# Editing a nanobody against a bacterial heavy metal sensor kinase

The target was a bacterial heavy metal sensor signal transduction histidine kinase, possibly a single domain of it.

Target sequence: MKSLPIVWQRLVDPEGNTCGRCGNTHESVLAAVEALKEILKPLDVAPILETREIDSESFRVDPSQSNRIWIAGKPIEEWLDAKVSSSCCDTVCEGAHCRTLEIGDRTFEVIPPGMVIKAALIAASKMVDSAKRAGGCACDTGCCTHRHSPF

Starting nanobody, numbered sequentially along the chain: QVQLQESGGGLVQPGGSLRLSCAASGFIISEYIMYWVRQAPEKGLEWVSTILPGSDQPYYKDSVKGRFTVSRDNAKNTLYLQMNSLKPEDAAQYYCAKFDEEDAYSWYNEDSRGQGTQVTVSS

Predicted structure:
């Protein structure tokens, strides 16, 4: 069974809290991973969630590193052909602009579970295609050095 | 005003074929992930197939892979499910569902699916 790595990164303050936007995205990611287990099972692919934290110092340097998702090593916005932008995290915008995703004319401050699923399905489809190519190439040209080819 | 209308169900013998249709209105079907799901009597909704926008990459439940083919006709704004080699366990009410970015399971939202079409498989 192959793994589809999903990495979700957010700010966690010294008390262990995150912002409401990140907390809601956490719920979205958990729900998406559960649904993906069912959808990807016929491909023999398992979604594997890794959560990462950044501290307040890292957040001050680059707030866009919070509320960030990677799927199969690529940022989610690349899978979705989306833009990364920012918006004020509160009703009063003072000093912090938190990550958003823009798709078409829609802006997502909380990344909803369907978006995670969409990106993961696109990524999973490319994993299967790459495995088929590698298998074909490796066996035909003697480049199967890792597969104990009889020749 | 998203609306989906399934059709093409019926009674077939085991080994037979049916093609289900899902006519969409209020949105452009080629821009969305679309699903086929089914519900057997006294069972929950079961995922059957997914088709991606753009590439039209399909995904299938393992038990239907090789027998079912999902496709869409963008000019008619219609999704299809070609079902071959039908088995008694395929008998169910079949629904198409539109991807909803708000839900992990778009097909549980009644606003995202149609009324369904019945497939009956009996000898």
């Amino acid at each position: 069974m192959k793994s589809l790595p999903i990495v979700w990164q957010r700010l966690v303050d010294p008390e262990g809290n995150t912002c409401g936007r990140c907390g809601n995205t956490h719920e979205s990611v958990l729900a998406a991973v559960e649904a993906l287990k069912e959808i990807l099972k016929p491909l023999d692919v398992a979604p594997i969630l890794e959560t990462r934290e950044i501290d307040s110092e890292s957040f001050r340097v680059d707030p866009s590193q919070s509320n960030r998702i990677w799927i199969a090593g690529k940022p989610i916005e690349e899978w979705l052909d989306a833009k990364v932008s920012s918006s004020c995290c509160d009703t009063v915008c003072e000093g912090a602009h938190c990550r958003t995703l823009e798709i078409g004319d829609r802006t997502f401050e909380v990344i909803p579970p369907g978006m995670v699923i969409k990106a993961a399905l696109i990524a999973a489809s490319k994993m299967v295609d790459s495995a088929k190519r590698a298998g074909g190439c490796a066996c035909d040209t003697g480049c199967c050095t890792h597969r104990h080819s009889p020749f | 005003q998203v609306q989906l209308q399934e059709s093409g169900g019926g009674l077939v013998q085991p080994g037979g074929s049916l093609r289900l249709s899902c006519a969409a209105s209020g949105f452009i079907i080629s821009e969305y992930i679309m699903y086929w799901v089914r519900q057997a009597p006294e069972k929950g909704l079961e995922w059957v197939s997914t088709i991606l926008p753009g590439s039209d990459q399909p995904y299938y439940k393992d038990s239907v892979k090789g027998r079912f083919t999902v496709s869409r006709d963008n000019a008619k704004n219609t999704l299809y499910l070609q079902m071959n080699s039908l088995k008694p366990e395929d008998a169910a009410q079949y629904y198409c569902a539109k991807f909803d970015e708000e839900d992990a399971y778009s097909w549980y939202n009644e606003d995202s699916r149609g009324q369904g079409t019945q497939v009956t498989v009996s000898s």

All structures and outcomes here were model predictions, and none was tested experimentally.

## 1. F99L

The first candidate carried F99L in the binder's CDR3, where phenylalanine lay against target G114 and K118. Following this edit, the target was predicted to be bound better than by the starting design, and the candidate became the current lead.

Leucine kept the K118 contact but left G114, while binder E101 gained a salt bridge with target K118. The smaller hydrophobic side chain may have let the loop settle more comfortably around that lysine.

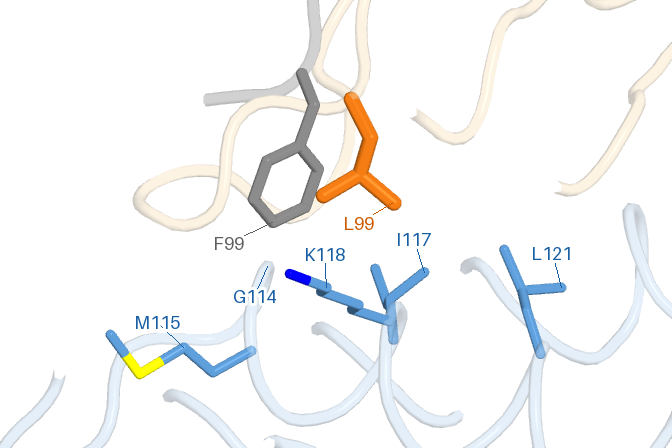
F99L, with the old side chain gray, the new one orange, and target G114, M115, I117, K118 and L121 blue. Dashes in these pictures mark polar contacts in a single prediction; the discussion ignores those that don't recur across predictions.

## 2. Y59L

In CDR2, Y59L replaced a tyrosine that rested on target I39 and L43. The affinity prediction was an improvement over the current lead, so Y59L was carried forward with F99L.

Leucine retained only the L43 contact. The contacts alone did not explain the gain, though a compact aliphatic side chain may have suited this hydrophobic stretch of helix.

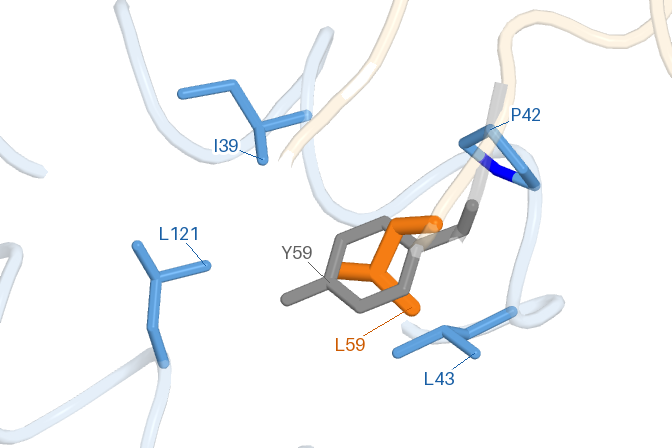
Y59L beside target I39, P42, L43 and L121.

## 3. W107F

Binder W107, in CDR3, only grazed target I39. When it came to W107F, predicted binding got far worse, and the edit was dropped.

Phenylalanine made no lasting target contact, and the backbone hydrogen bond between binder D103 and target G114 disappeared. The tryptophan may therefore have mattered mainly as a support for the loop's shape.

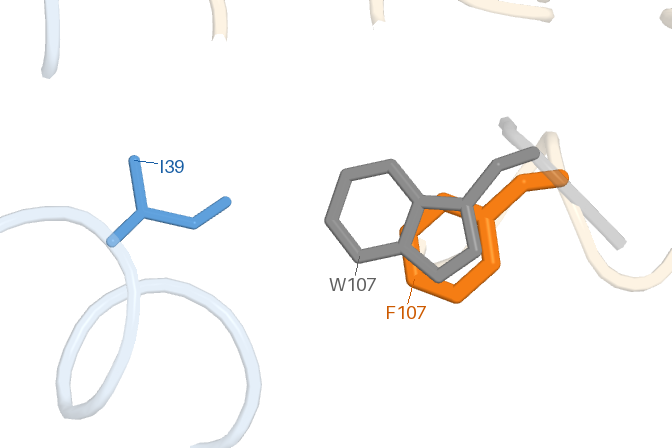
W107F near target I39.

## 4. E102D

E102D shortened a CDR3 glutamate that brushed target F108, P112, P113 and G114. Placed in the current lead, it shifted modelled binding very unfavorably and was not kept.

Aspartate still skimmed P112 and P113, while binder framework residue W47 lost its contact with target I39. Since the charge was unchanged, the shorter reach or different backbone preferences of aspartate were plausible causes.

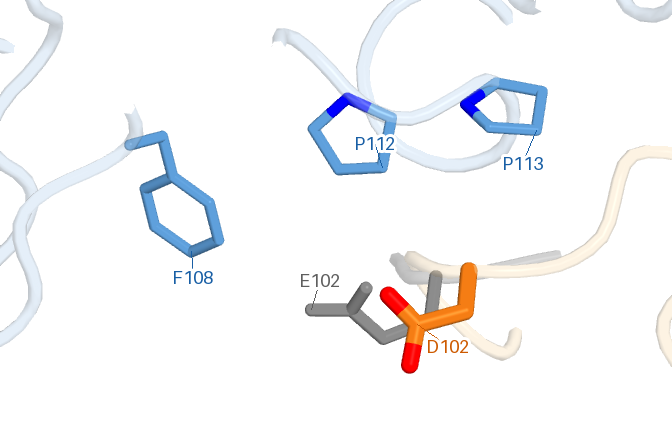
E102D with target F108, P112 and P113.

## 5. A104L

A104L enlarged a CDR3 alanine nestled against target A31 and P113. After this edit, the target was expected to be bound far worse than by the current lead, which stayed in place.

Leucine met target V110 instead. Binder E101 lost its salt bridge to target R106 and its contact with M115, while binder E102 picked up R106 and F108. The alanine's niche was probably too small for leucine, forcing the loop to rearrange.

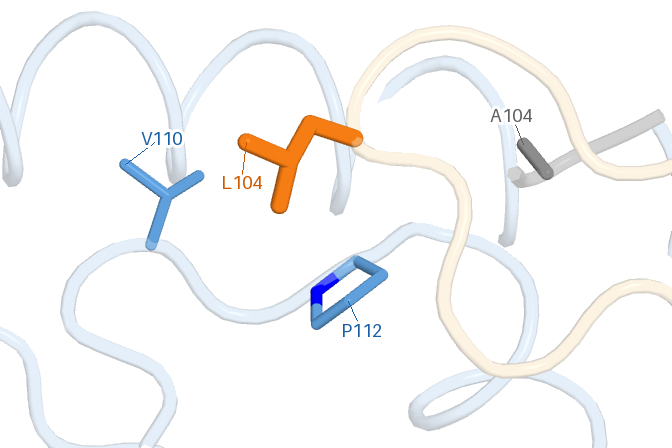
A104L with target V110 and P112, the old binder laid onto the new pose.

## 6. L99Q

L99Q put a polar amide in place of the CDR3 leucine that leaned on target K118. Computed affinity showed a steep decline from the current lead, so leucine stayed.

Glutamine only grazed target G114 and I117. Binder E101 lost its salt bridge to K118 and its backbone hydrogen bond to target M115, and binder D103 lost its backbone bond to G114. A new hydrogen bond from binder Y105 to the backbone of target E34 did not compensate. Position 99 seemed to need a nonpolar group against the lysine's hydrocarbon stem.

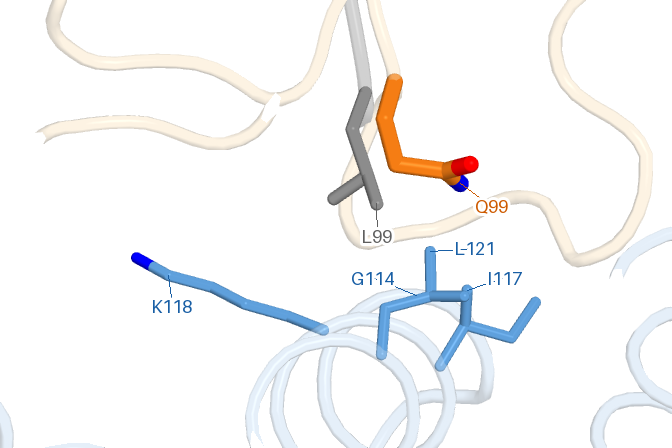
L99Q among target G114, I117, K118 and L121.

## 7. W107Y

This candidate swapped tyrosine for the CDR3 tryptophan that lightly touched target I39. With W107Y, predicted binding got much weaker than that of the current lead, and the edit was discarded.

Tyrosine found no stable target contact, although binder E102 gained a salt bridge with target R106. Like phenylalanine, it apparently could not fill the structural role of the larger indole ring.

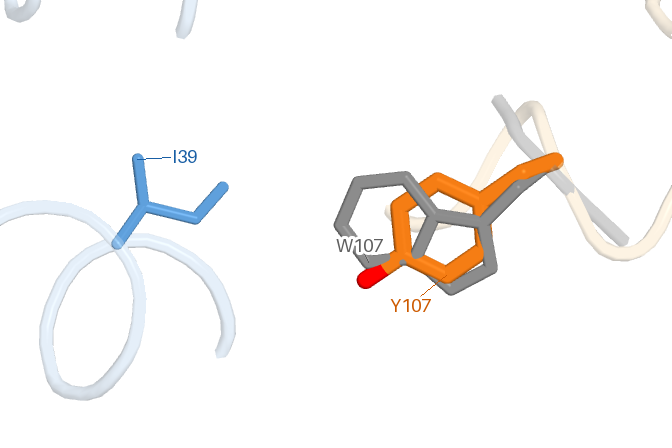
W107Y near target I39.

## 8. Y105R

Binder Y105, in CDR3, lay against target A35. Introducing Y105R into the current lead shifted predicted binding unfavorably, so tyrosine was retained.

Arginine kept the A35 contact and added a salt bridge with target E38. Surface salt bridges often yield little because both charges must shed water, and this one may not have repaid the loss of the tyrosine ring.

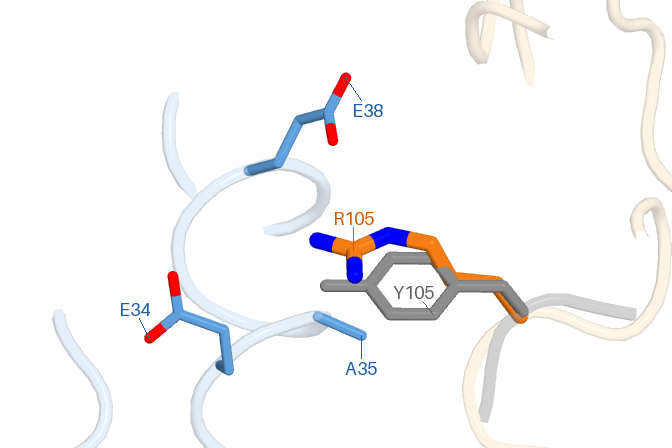
Y105R alongside target E34, A35 and E38.

## 9. Y105K

Y105K replaced the same tyrosine, over target A35, with lysine. Following this edit, the target was predicted to be held less well than by the current lead, and the candidate was set aside.

Lysine also reached A35 but formed no salt bridge. A flexible, charged chain probably covered this small nonpolar spot less effectively than tyrosine did.

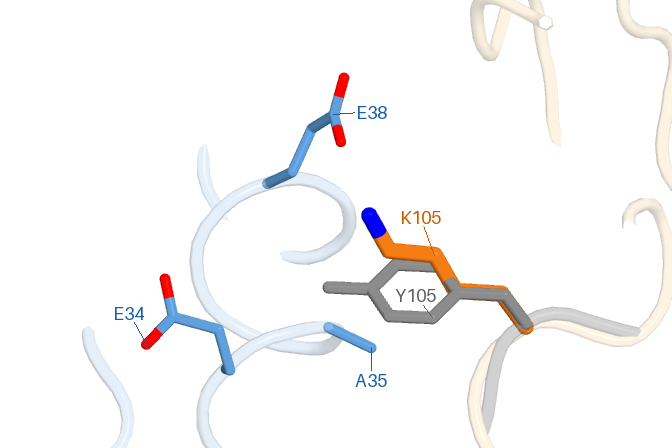
Y105K alongside target E34, A35 and E38.

## 10. D100H

D100H removed a negative charge from CDR3, at a residue in marginal contact with target G114. The affinity estimate was a decline from the current lead, so aspartate remained.

Histidine touched G114 just as faintly, and the contacts offered no explanation for the decline.

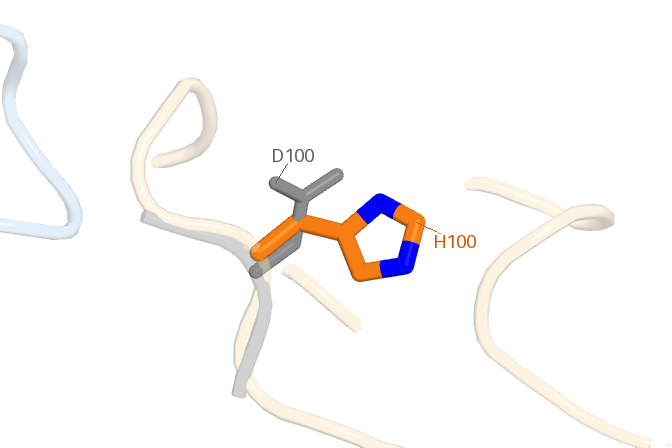
D100H, with no target residue close enough to be drawn.

## 11. I33S

In CDR1, binder I33 sat against target K118 and L121. As for I33S, modelled binding got far worse, and the current lead was unchanged.

The candidate could not be placed reliably on the target, so its contacts were unknown. Small, polar serine presumably removed hydrophobic surface that had helped seat the binder on this helix.

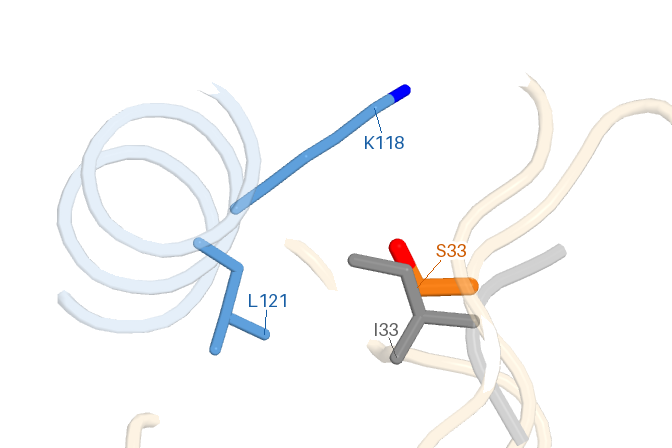
I33S with target K118 and L121.

## 12. Y105W

Y105W enlarged the CDR3 aromatic residue that covered target A35. In the current lead, it moved predicted binding in an unfavorable direction and was not adopted.

Tryptophan contacted both A35 and E38 on the target, but binder W47 lost its contact with target I39. The bigger ring may have disturbed the neighboring fit, suggesting that tyrosine's size mattered along with its aromatic character.

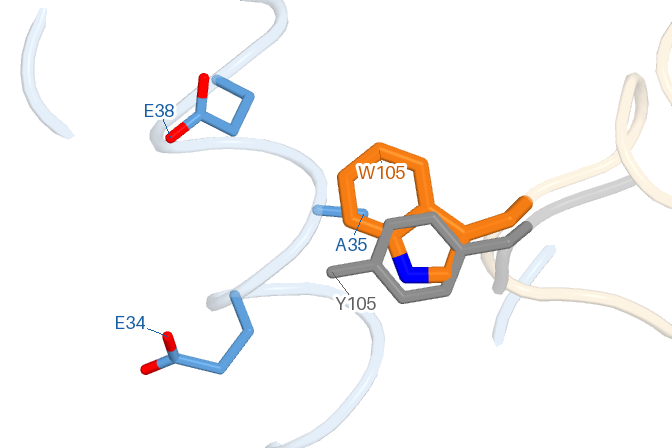
Y105W alongside target E34, A35 and E38.

## 13. E101Y

Binder E101, in CDR3, formed salt bridges with target R106 and K118, made backbone hydrogen bonds with G114 and M115, and rested against M115. After E101Y, the target was expected to be bound about as well as by the current lead, which was retained.

Tyrosine lay against target I103, F108, M115 and K118, hydrogen-bonded to K118 and kept the backbone bond to G114. Binder E102 took over the R106 salt bridge. However, the backbone bond to M115 vanished, as did binder D103's bond to G114 and binder W47's contact with target I39. The added packing appeared roughly to offset these losses.

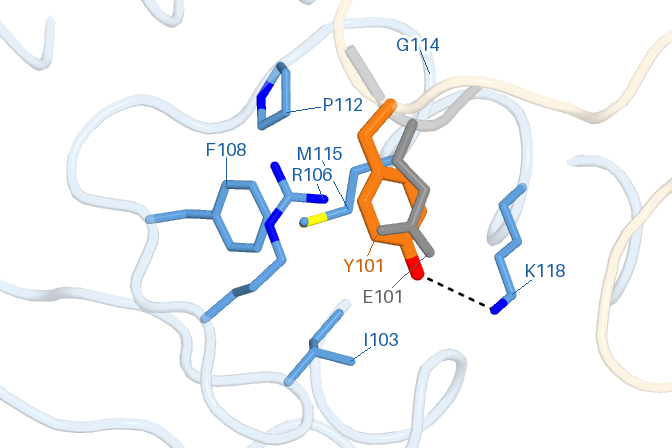
E101Y among target I103, R106, F108, P112, G114, M115 and K118.

## 14. E101L

E101L replaced the same glutamate, with its salt bridges to target R106 and K118 and its backbone bonds to G114 and M115. Predicted affinity marked an improvement over the current lead, and E101L joined F99L and Y59L.

Leucine preserved those backbone bonds and fitted against M115 and K118, while binder E102 again paired with R106. Its shape probably supplied hydrophobic contact without straining the backbone, and the neighboring glutamate seemed to make a charge at 101 dispensable.

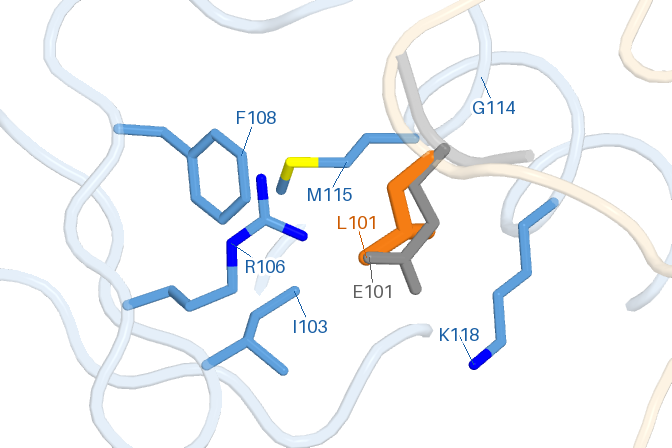
E101L among target I103, R106, F108, G114, M115 and K118.

## 15. W107F with L101 present

W107F was tried again in the updated lead, where the CDR3 tryptophan still only brushed target I39. This time too, computed binding got far worse, and the edit was rejected.

No dependable binding arrangement emerged. The repeated loss strengthened the inference that W107 supported the binder's own structure.

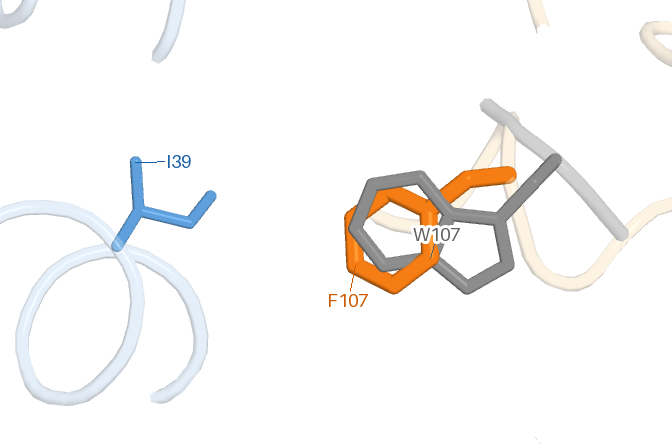
W107F near target I39.

## 16. A104K

A104K put a long, charged side chain where the CDR3 alanine met target A31 and P113. Added to the current lead, it shifted expected binding unfavorably and was left out.

The binder moved on the target. Lysine contacted target V110, and its backbone hydrogen-bonded to target S28. Binder L99 gained contact with target G114 and I117, and L101 with G114, but the backbone bonds from binder L101 and D103 to the target's G114–M115 segment were lost. As with A104L, extra bulk seemed to push the residue out of its niche.

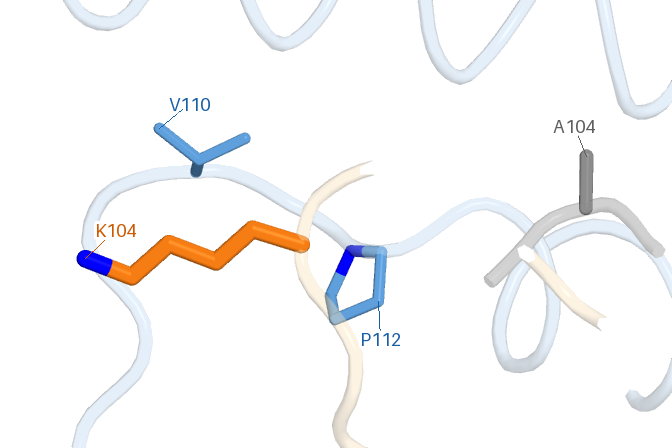
A104K with target V110 and P112, the old binder laid onto the new pose.

## 17. L101V

L101V shortened the CDR3 leucine that touched target M115 and K118 and made backbone bonds to G114 and M115. Following this edit, the target was predicted to be bound far less well than by the current lead, so leucine was kept.

The modelled complex was too uncertain for contacts to be assigned. Valine has less reach and branches next to the backbone, and either feature could have spoiled the fit. Hydrophobicity alone was apparently not enough.

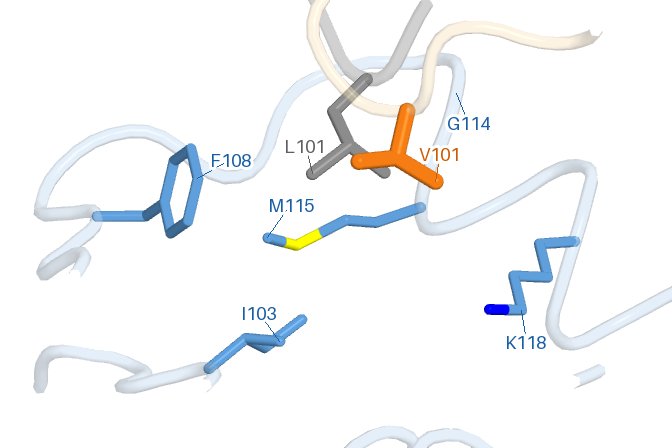
L101V with target I103, F108, G114, M115 and K118.

## 18. L59K

L59K introduced a charge at the CDR2 leucine, which by now lay against target P42 and L43. The affinity prediction was a large decline from the current lead, and the edit was not carried forward.

The binder adopted a different pose, with lysine contacting target E34 and E38 and forming a salt bridge to E38. The charge was probably ill suited to the hydrophobic patch, and finding an acidic partner did not make up for leaving it.

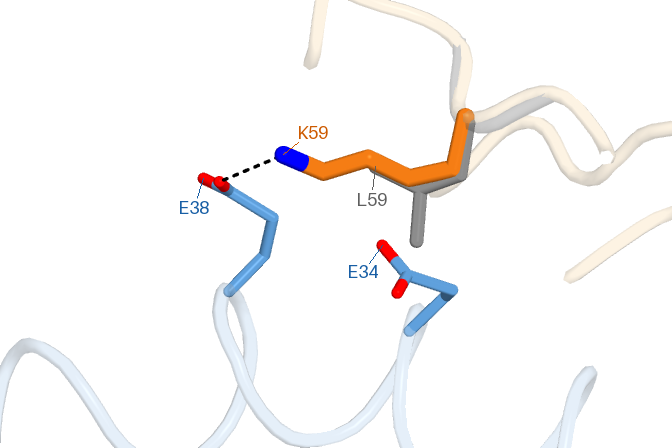
L59K with target E34 and E38, the old binder laid onto the new pose.

## The best design and what the target favored

The best design combined Y59L, F99L and E101L. It was predicted to bind far better than the starting nanobody, with moderate confidence in its modelled interface.

Final sequence: QVQLQESGGGLVQPGGSLRLSCAASGFIISEYIMYWVRQAPEKGLEWVSTILPGSDQPLYKDSVKGRFTVSRDNAKNTLYLQMNSLKPEDAAQYYCAKLDLEDAYSWYNEDSRGQGTQVTVSS

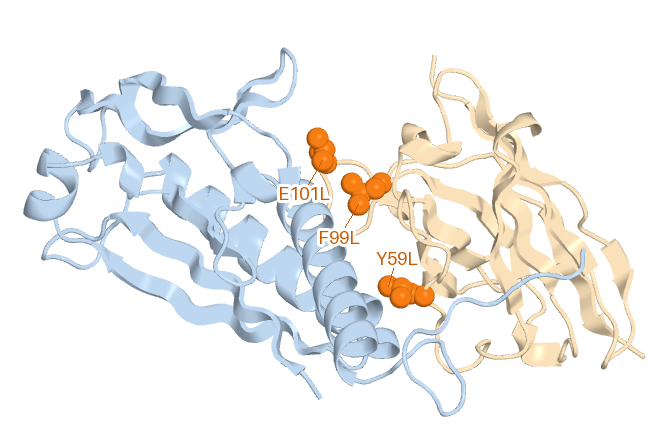
The whole final complex, with the target pale blue, the binder pale orange and the side chains changed by Y59L, F99L and E101L as orange spheres.

The predictions favored aliphatic side chains of the appropriate shape against the target's helices. Binder I33, L52, L99 and L101 covered target M115, K118 and L121, while binder L59 and W47 covered the region around target P42 and L43. On the neighboring surface, they favored small A104 against target A31 and P113, and Y105 over target A35.

Polar contacts completed the modelled interface. Backbone hydrogen bonds tied binder L101 and D103 to the target's G114–M115 segment, and binder E102 and K61 formed salt bridges with target R106 and E38, respectively. Binder W107 and D100 were best retained despite their scant target contact.

The predictions argued against polar replacements at binder positions 33 and 99, lysine at 59, valine at 101, a shorter acid at 102, bulk at 104, a positive charge or larger ring at 105, and a smaller ring at 107. Overall, they favored well-fitted hydrophobic side chains that left the backbone pairing of CDR3 with the target intact.